# Nanobody mutations against 3-oxoadipate enol-lactonase 2

Target, 3-oxoadipate enol-lactonase 2 from Alphaproteobacteria: MKKGYINSSTYFEANINSYDVTNIFIHGVGLNQTMWSDQKKYFKKKSTVFYDLLNHGKTMKKYNTINFRDFNNQLIELIDHLKIKRFNLIGFSLGALIAQHFAANFSNKINKLIIIASVFDRSREQKLKVKKRYEKSLSGKSISDDSIKRWFNLNYLNKNPLVYKFFFNILKNNNPKDFLPAYKLFVESDNYKINFLNIKKPTLVITGENDIGSTPRMSLMLSKKIKKSKIYIIKKAKHMGIYEKSKIVNLEIEKFISN

Starting nanobody, numbered sequentially along the chain: QVQLQESGGGLVQAGGSLRLSCAASERTSSIYAVGWFRQAPGREREFLAQILWSFGLTYYAESVKDRTTISRDNAKNTVYLEMNNLNADDTGIYFCAADLGRRVVNTEEYDYWGQGTQVTVSS

Backbone model:
Amino acid sequence: MKKGYINSSTYFEANINSYDVTNIFIHGVGLNQTMWSDQKKYFKKKSTVFYDLLNHGKTMKKYNTINFRDFNNQLIELIDHLKIKRFNLIGFSLGALIAQHFAANFSNKINKLIIIASVFDRSREQKLKVKKRYEKSLSGKSISDDSIKRWFNLNYLNKNPLVYKFFFNILKNNNPKDFLPAYKLFVESDNYKINFLNIKKPTLVITGENDIGSTPRMSLMLSKKIKKSKIYIIKKAKHMGIYEKSKIVNLEIEKFISN
Amino acid sequence: QVQLQESGGGLVQAGGSLRLSCAASERTSSIYAVGWFRQAPGREREFLAQILWSFGLTYYAESVKDRTTISRDNAKNTVYLEMNNLNADDTGIYFCAADLGRRVVNTEEYDYWGQGTQVTVSS
């Protein structure tokens, strides 16, 4: 897999070929492209791109205030540099929101869209809960342990202590000055309207059965905004079903992109 | 092949309730969703409610959501529609339909349709 930086600082890892539609993966807030380790393995013979978002991972450029437009411009710069004209876009959590904004603004560049663990139209209670987590992080208190326990089934974490340690280290190593602007955007995401009528390409909406932040109800209601869409609910999964249940989820993604 | 059979129609008094059944003839692992529709004389078919088969997620038309419940019994391969506070406007033929998920659409485009059951609401 080719690893590098584009012109303006974006770190990427890619395996691009001329005979497949390229599949571009966008990670969630506070993470980096290494969250896709199982997808990198499973899709090793496909054309794929994984990259670190602004303010995350190895990407050098950082904003004190960041908007979905900035993330969309980052993706445009990446695909222009890699000479990718049309692609499948797979986004997780914050990456799912970035993917939706992109697909609404640049529908002609999208072949298929996959939205994983996305929030949609949070209730007042849900907004207060995510704001409280942001405020805790803003005060300097760690949210890493609570986040991982919200993301994964406890029996899975007990059987896989290295998974806990892997994600804990990613979250712990975030610089608060870099992380918090992106987290603020995630918390306030309901204020940034998406013109769903412009999302005209086939779309798969995925979430975990037991995801309390990005609920199955949210995914259903999101799918009703996108004419060419359907949903897939990951049985017994929380927020990180894409990781914990990667075998079955990778099969569903492959079926969708190959049709 | 999925075959659908509605039952539970008939004459109902205004202010009363209906409970319709939709029995599927096949093991339902291939079904993505089941929907209920109705058609009054001279009108277009109207969506009422949908249930996603695997996880029981429900979705209702805004016009009927306050008095309508869709549910399922996986052991019997049966989906139910309950509607309360019936009035004359609820008179029509009620259909269930199955979406096998072969198309990537969220609209009321369904693959198989039942024959329908008549519901008549009298005052």
């Amino acid at each position: 897999m080719k690893k590098g930086y584009i012109n303006s600082s974006t770190y990427f890892e890619a395996n691009i070929n001329s005979y497949d539609v390229t599949n571009i993966f966008i990670h969630g807030v506070g993470l980096n492209q290494t969250m896709w380790s199982d997808q990198k393995k499973y899709f090793k013979k496909k054309s794929t791109v994984f990259y670190d978002l602004l303010n995350h991972g190895k990407t050098m450029k950082k904003y004190n205030t960041i908007n979905f437009r900035d993330f969309n411009n980052q993706l445009i710069e990446l695909i222009d540099h890699l000479k990718i004209k049309r692609f499948n876009l797979i986004g997780f959590s914050l990456g799912a929101l970035i993917a939706q904004h992109f697909a609404a603004n640049f529908s002609n560049k999208i072949n298929k869209l996959i939205i994983i663990a996305s929030v949609f139209d949070r209730s007042r209670e849900q907004k207060l809960k995510v704001k409280k987590r942001y405020e805790k992080s803003l005060s300097g208190k760690s949210i890493s342990d609570d986040s991982i326990k919200r993301w994964f089934n406890l029996n899975y974490l007990n059987k896989n202590p290295l998974v806990y340690k892997f994600f804990f280290n990613i979250l712990k190593n975030n610089n608060p000055k870099d992380f918090l602007p992106a987290y603020k955007l995630f918390v306030e995401s309901d204020n940034y309207k998406i013109n769903f009528l412009n999302i005209k390409k086939p779309t798969l909406v995925i979430t975990g059965e037991n995801d309390i932040g990005s609920t199955p109800r949210m995914s259903l209601m999101l799918s009703k905004k996108i004419k060419k869409s359907k949903i897939y609910i990951i049985k017994k999964a929380k927020h990180m079903g894409i990781y914990e249940k990667s075998k079955i989820v990778n099969l569903e993604i492959e079926k969708f992109i190959s049709n | 092949q999925v075959q659908l059979q509605e039952s539970g129609g008939g004459l109902v008094q205004a202010g009363g309730s209906l409970r319709l059944s939709c029995a599927a003839s096949e093991r339902t692992s291939s079904i993505y969703a089941v929907g209920w529709f109705r058609q009054a004389p001279g009108r277009e078919r109207e969506f009422l409610a949908q249930i996603l088969w695997s996880f029981g997620l429900t979705y209702y038309a805004e016009s009927v959501k306050d008095r309508t419940t869709i549910s399922r019994d996986n052991a019997k391969n049966t989906v139910y529609l309950e509607m309360n506070n019936l009035n004359a406007d609820d008179t029509g033929i009620y259909f269930c339909a199955a979406d096998l998920g072969r198309r990537v659409v969220n609209t009321e485009e369904y693959d198989y349709w039942g024959q329908g059951t008549q519901v008549t609401v009298s005052s």

All structures and changes in binding described here came from a predictive model, and none was measured in the lab.

## Step 1: Y59K

Y59K was predicted to be deleterious. In the starting nanobody, Tyr59 of CDR2 lay against Met221 and Lys224 on a target helix. With lysine there, the model could not place the nanobody reliably. The mutation removed a broad aromatic surface and brought a positive charge near Lys224, either of which could have been costly. Tyr59 stayed.

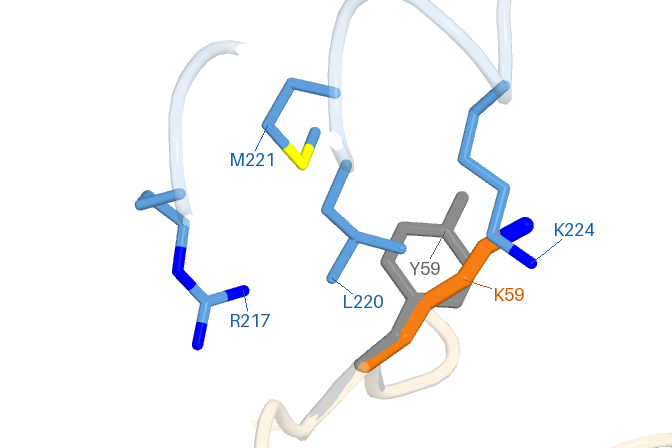
Y59K overlaid on the earlier pose near target Arg217, Leu220, Met221 and Lys224, with the old side chain gray, the new one orange and target residues blue. The close-ups each come from a single predicted structure, whose polar contacts are dashed; a bond that most other predictions lack is treated as absent in the text.

## Step 2: F55Y/V104M

With F55Y/V104M, predicted binding was stronger. Phe55 in CDR2 had touched the target's Glu209, Ile233 and Lys235. Tyrosine instead lay along the strand formed by Ile231, Tyr232 and Ile233, and hydrogen-bonded to the backbone of Ile233. In CDR3, Met104 kept the valine's contacts with target Ser229, Lys230 and Phe256, while exchanging Pro202 for Lys228.

Tyrosine can both pack and hydrogen-bond, which suits an exposed strand, and methionine is flexible enough to fit against long lysine side chains. Their contributions could not be separated, and both were carried forward.

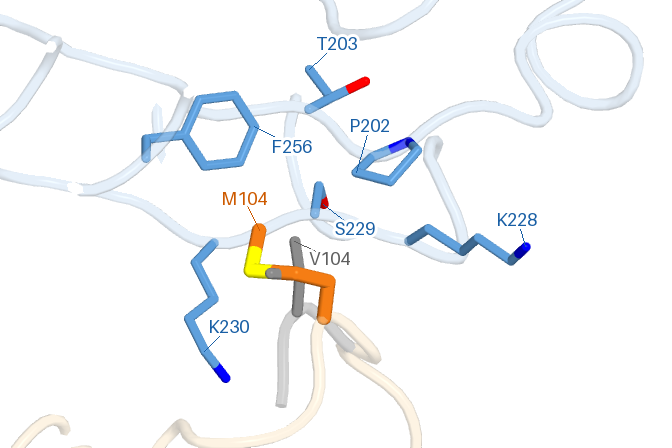
V104M beside target Pro202, Thr203, Lys228, Ser229, Lys230 and Phe256.

## Step 3: Y59Q

Y59Q was far inferior to the best design so far by the score. Tyrosine had covered the target's Met221 and Lys224, whereas the glutamine variant had no dependable binding mode. Since glutamine is uncharged, repulsion could not account for both results at this position. The likelier common cause was loss of the ring, so tyrosine was retained.

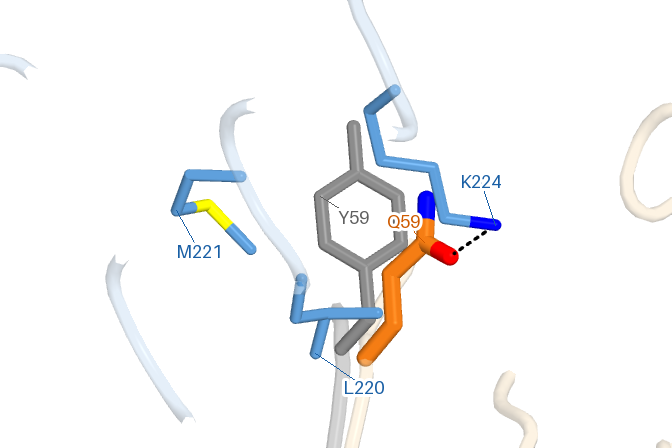
Y59Q with target Leu220, Met221 and Lys224.

## Step 4: T58Q/M104Q

T58Q/M104Q made the nanobody much less likely to bind, by the model. Thr58 in CDR2 had hydrogen-bonded to target Arg217 through its backbone, and Met104 had rested on Lys228, Ser229, Lys230 and Phe256. The variant's placement was too uncertain to assign new contacts. A backbone bond can in principle survive a substitution, so the polar amide at the packing position 104 was the more obvious suspect, though Gln58 could also have disturbed its loop. Neither was kept.

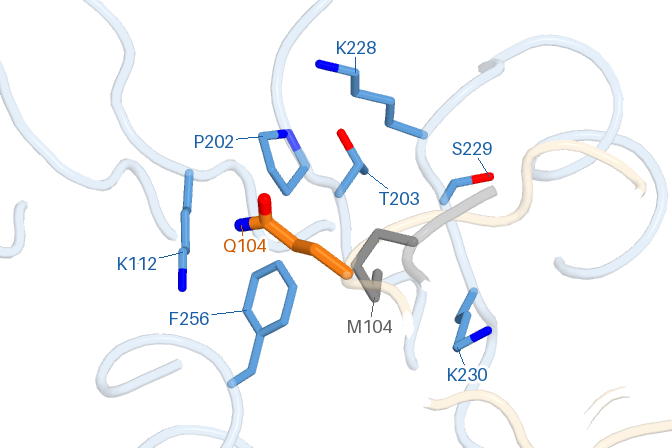
M104Q superimposed on the earlier pose, among target residues including Pro202, Lys228, Ser229, Lys230 and Phe256.

## Step 5: Y55G/R102E

Y55G/R102E was predicted to be strongly deleterious, and no convincing complex emerged. Glycine removed the ring that had lain along target residues 231 to 233 and probably loosened CDR2. Arg102 in CDR3 had made no consistent contact with the target, although reversing its charge might have affected the loop. The lost tyrosine offered the simpler explanation, but this pair could not establish it. Both mutations were dropped.

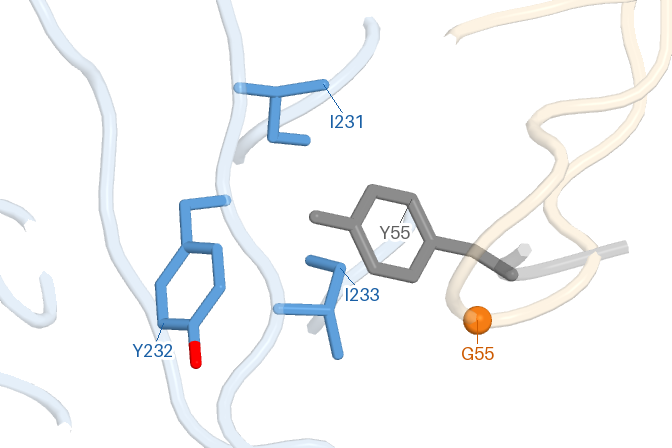
Y55G next to target Ile231, Tyr232 and Ile233.

## Step 6: Y55I/V105W

Predicted binding was much weaker with Y55I/V105W, which also left the nanobody's position unresolved. Isoleucine is hydrophobic, but lacks the flat ring and hydroxyl that tyrosine had brought to the target strand. Val105 in CDR3 had only grazed target residues 227 to 230, and tryptophan may have been too bulky beside that lysine-rich stretch. Either change could have been responsible, and the design stayed as it was.

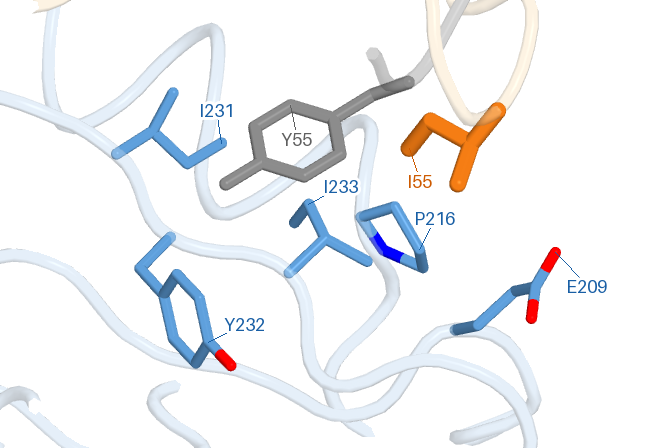
Y55I with target Glu209, Pro216, Ile231, Tyr232 and Ile233.

## Step 7: Y55F/M104Q

By the score, Y55F/M104Q was markedly inferior. Phenylalanine removed the hydroxyl from the residue that had bonded to the target's Ile233 backbone, and glutamine again replaced the methionine lying against Lys230 and Phe256. No trustworthy arrangement was found. Phe55 had been compatible with a modelled complex at the start, while Gln104 had now appeared in two poor variants. That pointed toward Gln104, although it was never tested alone. Tyr55 and Met104 remained.

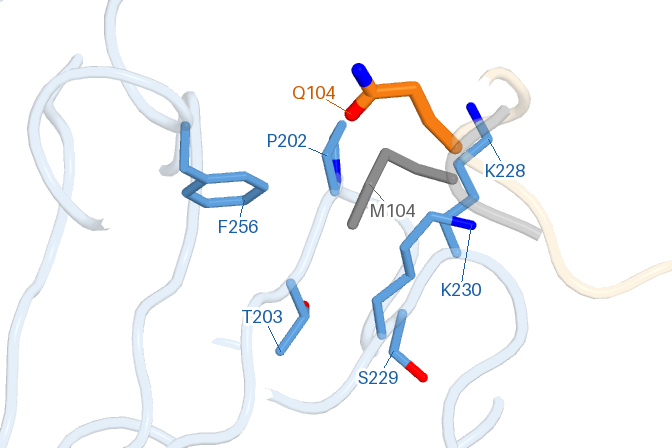
M104Q placed on the earlier pose near target Pro202, Thr203, Lys228, Ser229, Lys230 and Phe256.

## Step 8: V105E

V105E was predicted to be beneficial. Where valine had only brushed the target, glutamate packed against Lys228. An acidic side chain plausibly suited a segment carrying Lys227, Lys228 and Lys230.

The neighboring CDR3 contacts shifted too. Asn106 lost its hydrogen bonds to the backbones of target Ser223 and Lys227, while the nanobody's Thr107 gained one to the Lys227 backbone. Glu105 became part of the best design so far.

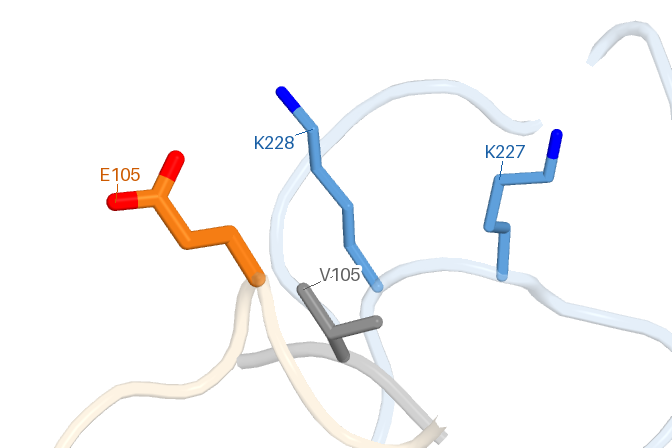
V105E beside target Lys227 and Lys228.

## Step 9: T107Q

T107Q made binding more likely, by the model. Threonine had hydrogen-bonded to the target's Lys227 backbone and touched Ser229. The longer glutamine reached the end of the target helix and the loop after it, bonding to the backbones of Ser223 and Ile226 as well as to Lys224 and Ser229. It also packed on Lys224 and made a backbone-to-backbone bond with Lys227.

Carbonyl groups at the end of a helix often lack partners, so an amide with enough reach probably fitted well here. Gln107 took over much the same role that Asn106 had played at the start. In this design, Asn106 rested against target Lys227, and Glu105 formed a salt bridge with Lys228. The mutation was carried forward.

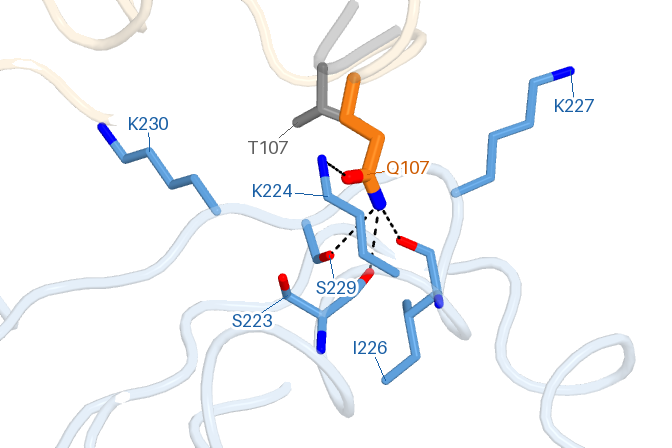
T107Q among target Ser223, Lys224, Ile226, Lys227, Ser229 and Lys230.

## Step 10: E105V

The reversion E105V left predicted binding much weaker. The salt bridge to target Lys228 disappeared, and Asn106 no longer packed against Lys227. Val105 made a backbone hydrogen bond to target Lys230, and the nanobody's Asp99 formed a salt bridge with the same lysine, but these evidently did not compensate. As a single mutation, this supported the value of the acid at 105, which was kept.

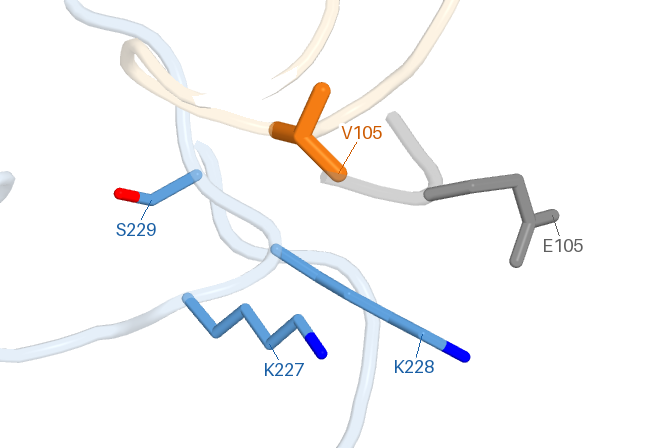
E105V near target Lys227, Lys228 and Ser229, with the old nanobody laid onto the new pose.

## Step 11: Y55M/M104A

Y55M/M104A was far less likely to bind, according to the model, which found no reliable docking arrangement. Methionine at 55 could offer neither a ring nor a hydroxyl to the target strand around Ile233. Alanine at 104 removed most of a side chain that by now packed on target Ser229 and Lys230. With both CDR2 and CDR3 altered, the loss could not be assigned to one, and neither mutation was adopted.

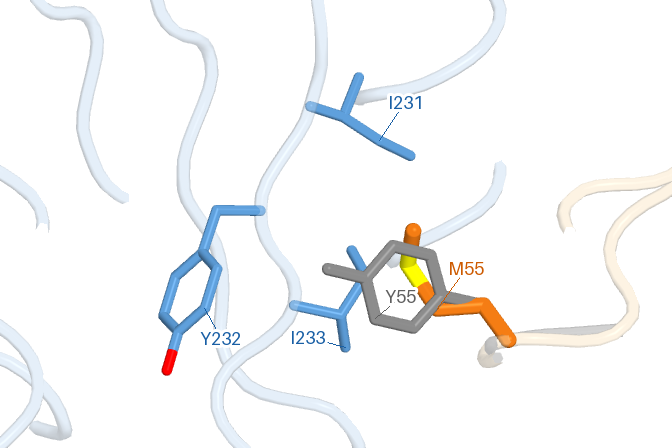
Y55M overlaid on the earlier pose beside target Ile231, Tyr232 and Ile233.

## Step 12: N106D

N106D was predicted to be neutral. Aspartate preserved the asparagine's packing against target Lys227 and added a salt bridge to it, while the nanobody's Asp99 again paired with Lys230. The contacts did not explain why these additions brought no clear gain, though exposed ion pairs often do little more than repay the cost of shedding water. Asn106 stayed.

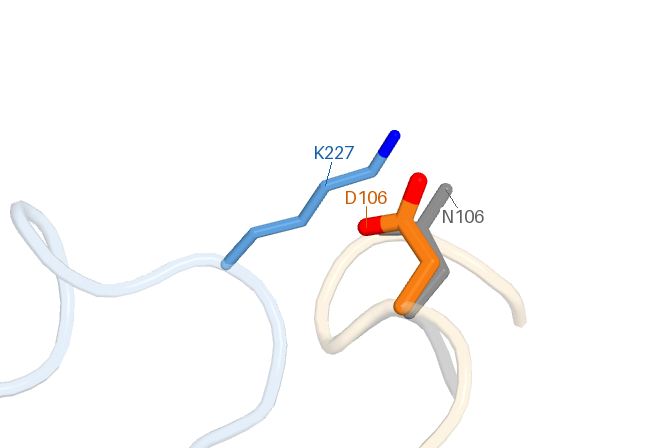
N106D next to target Lys227.

## Step 13: E105Y

E105Y was inferior to the best design so far by the score. Glutamate's salt bridge with target Lys228 gave way to a tyrosine that only skimmed Lys227 and Lys228. The bridge between nanobody Asp99 and target Lys230 appeared once more, again without an overall benefit. Together with the valine result, this suggested that position 105 depended more on charge than on bulk. Glu105 was retained.

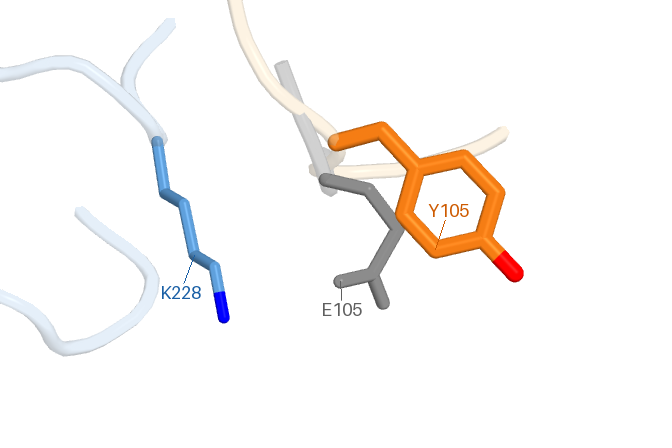
E105Y beside target Lys228.

## Step 14: Y55Q

Y55Q was predicted to be highly deleterious. Tyrosine had packed along target Ile231, Tyr232 and Ile233 and bonded to the Ile233 backbone, whereas the glutamine variant could not be positioned with confidence. This was the only step to change position 55 alone. Glutamine can also hydrogen-bond, so the result suggested that the ring mattered, both for packing and for holding a polar group in place. Tyr55 stayed.

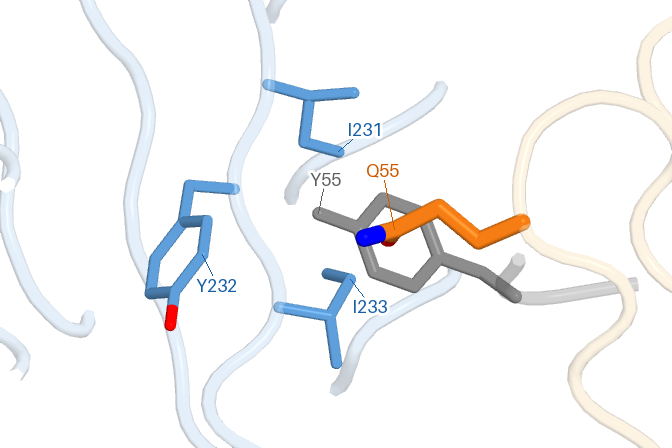
Y55Q with target Ile231, Tyr232 and Ile233.

## The final design

The best design overall came from step 9 and carried F55Y/V104M/V105E/T107Q. Its predicted binding was much stronger than that of the starting nanobody, although confidence in the modelled interface was only moderate.

Final sequence: QVQLQESGGGLVQAGGSLRLSCAASERTSSIYAVGWFRQAPGREREFLAQILWSYGLTYYAESVKDRTTISRDNAKNTVYLEMNNLNADDTGIYFCAADLGRRMENQEEYDYWGQGTQVTVSS

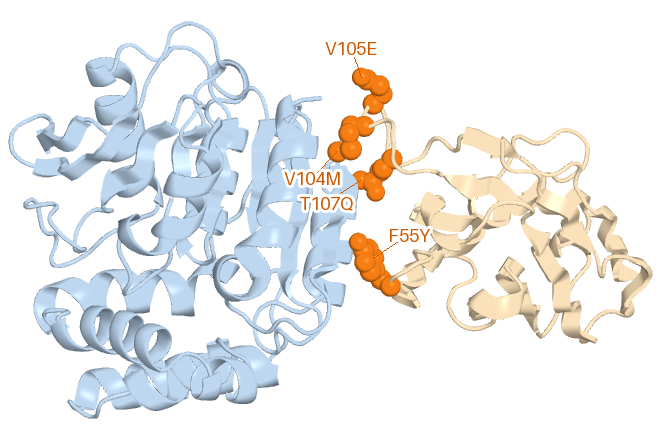
The final complex, with the target pale blue, the nanobody pale orange and the side chains that differ from the start shown as orange spheres.

## What this target wants from a binder

The predictions favored aromatic residues at two CDR2 positions: Tyr55 along the target strand at 231 to 233, and Tyr59 over the helix at Met221 and Lys224. In CDR3, they favored an acid at 105 to pair with target Lys228, and a long amide at 107 to reach the backbone of Ser223 and Ile226. Methionine fitted at 104 against Ser229 and Lys230, although its contribution was never isolated. Position 106 accepted asparagine or aspartate about equally.

Several supporting contacts persisted from the start without being tested individually. The nanobody's Tyr32 and Leu52 met the target strand, while Gln50, Leu57 and the backbone of Thr58 met the helix.

The predictions argued against glutamine at 55, lysine or glutamine at 59, and valine or tyrosine at 105. Paired mutations gave less certain warnings against other nonaromatic residues at 55 and against glutamine or alanine at 104. Extra salt bridges alone did not ensure stronger predicted binding, even on this lysine-rich surface.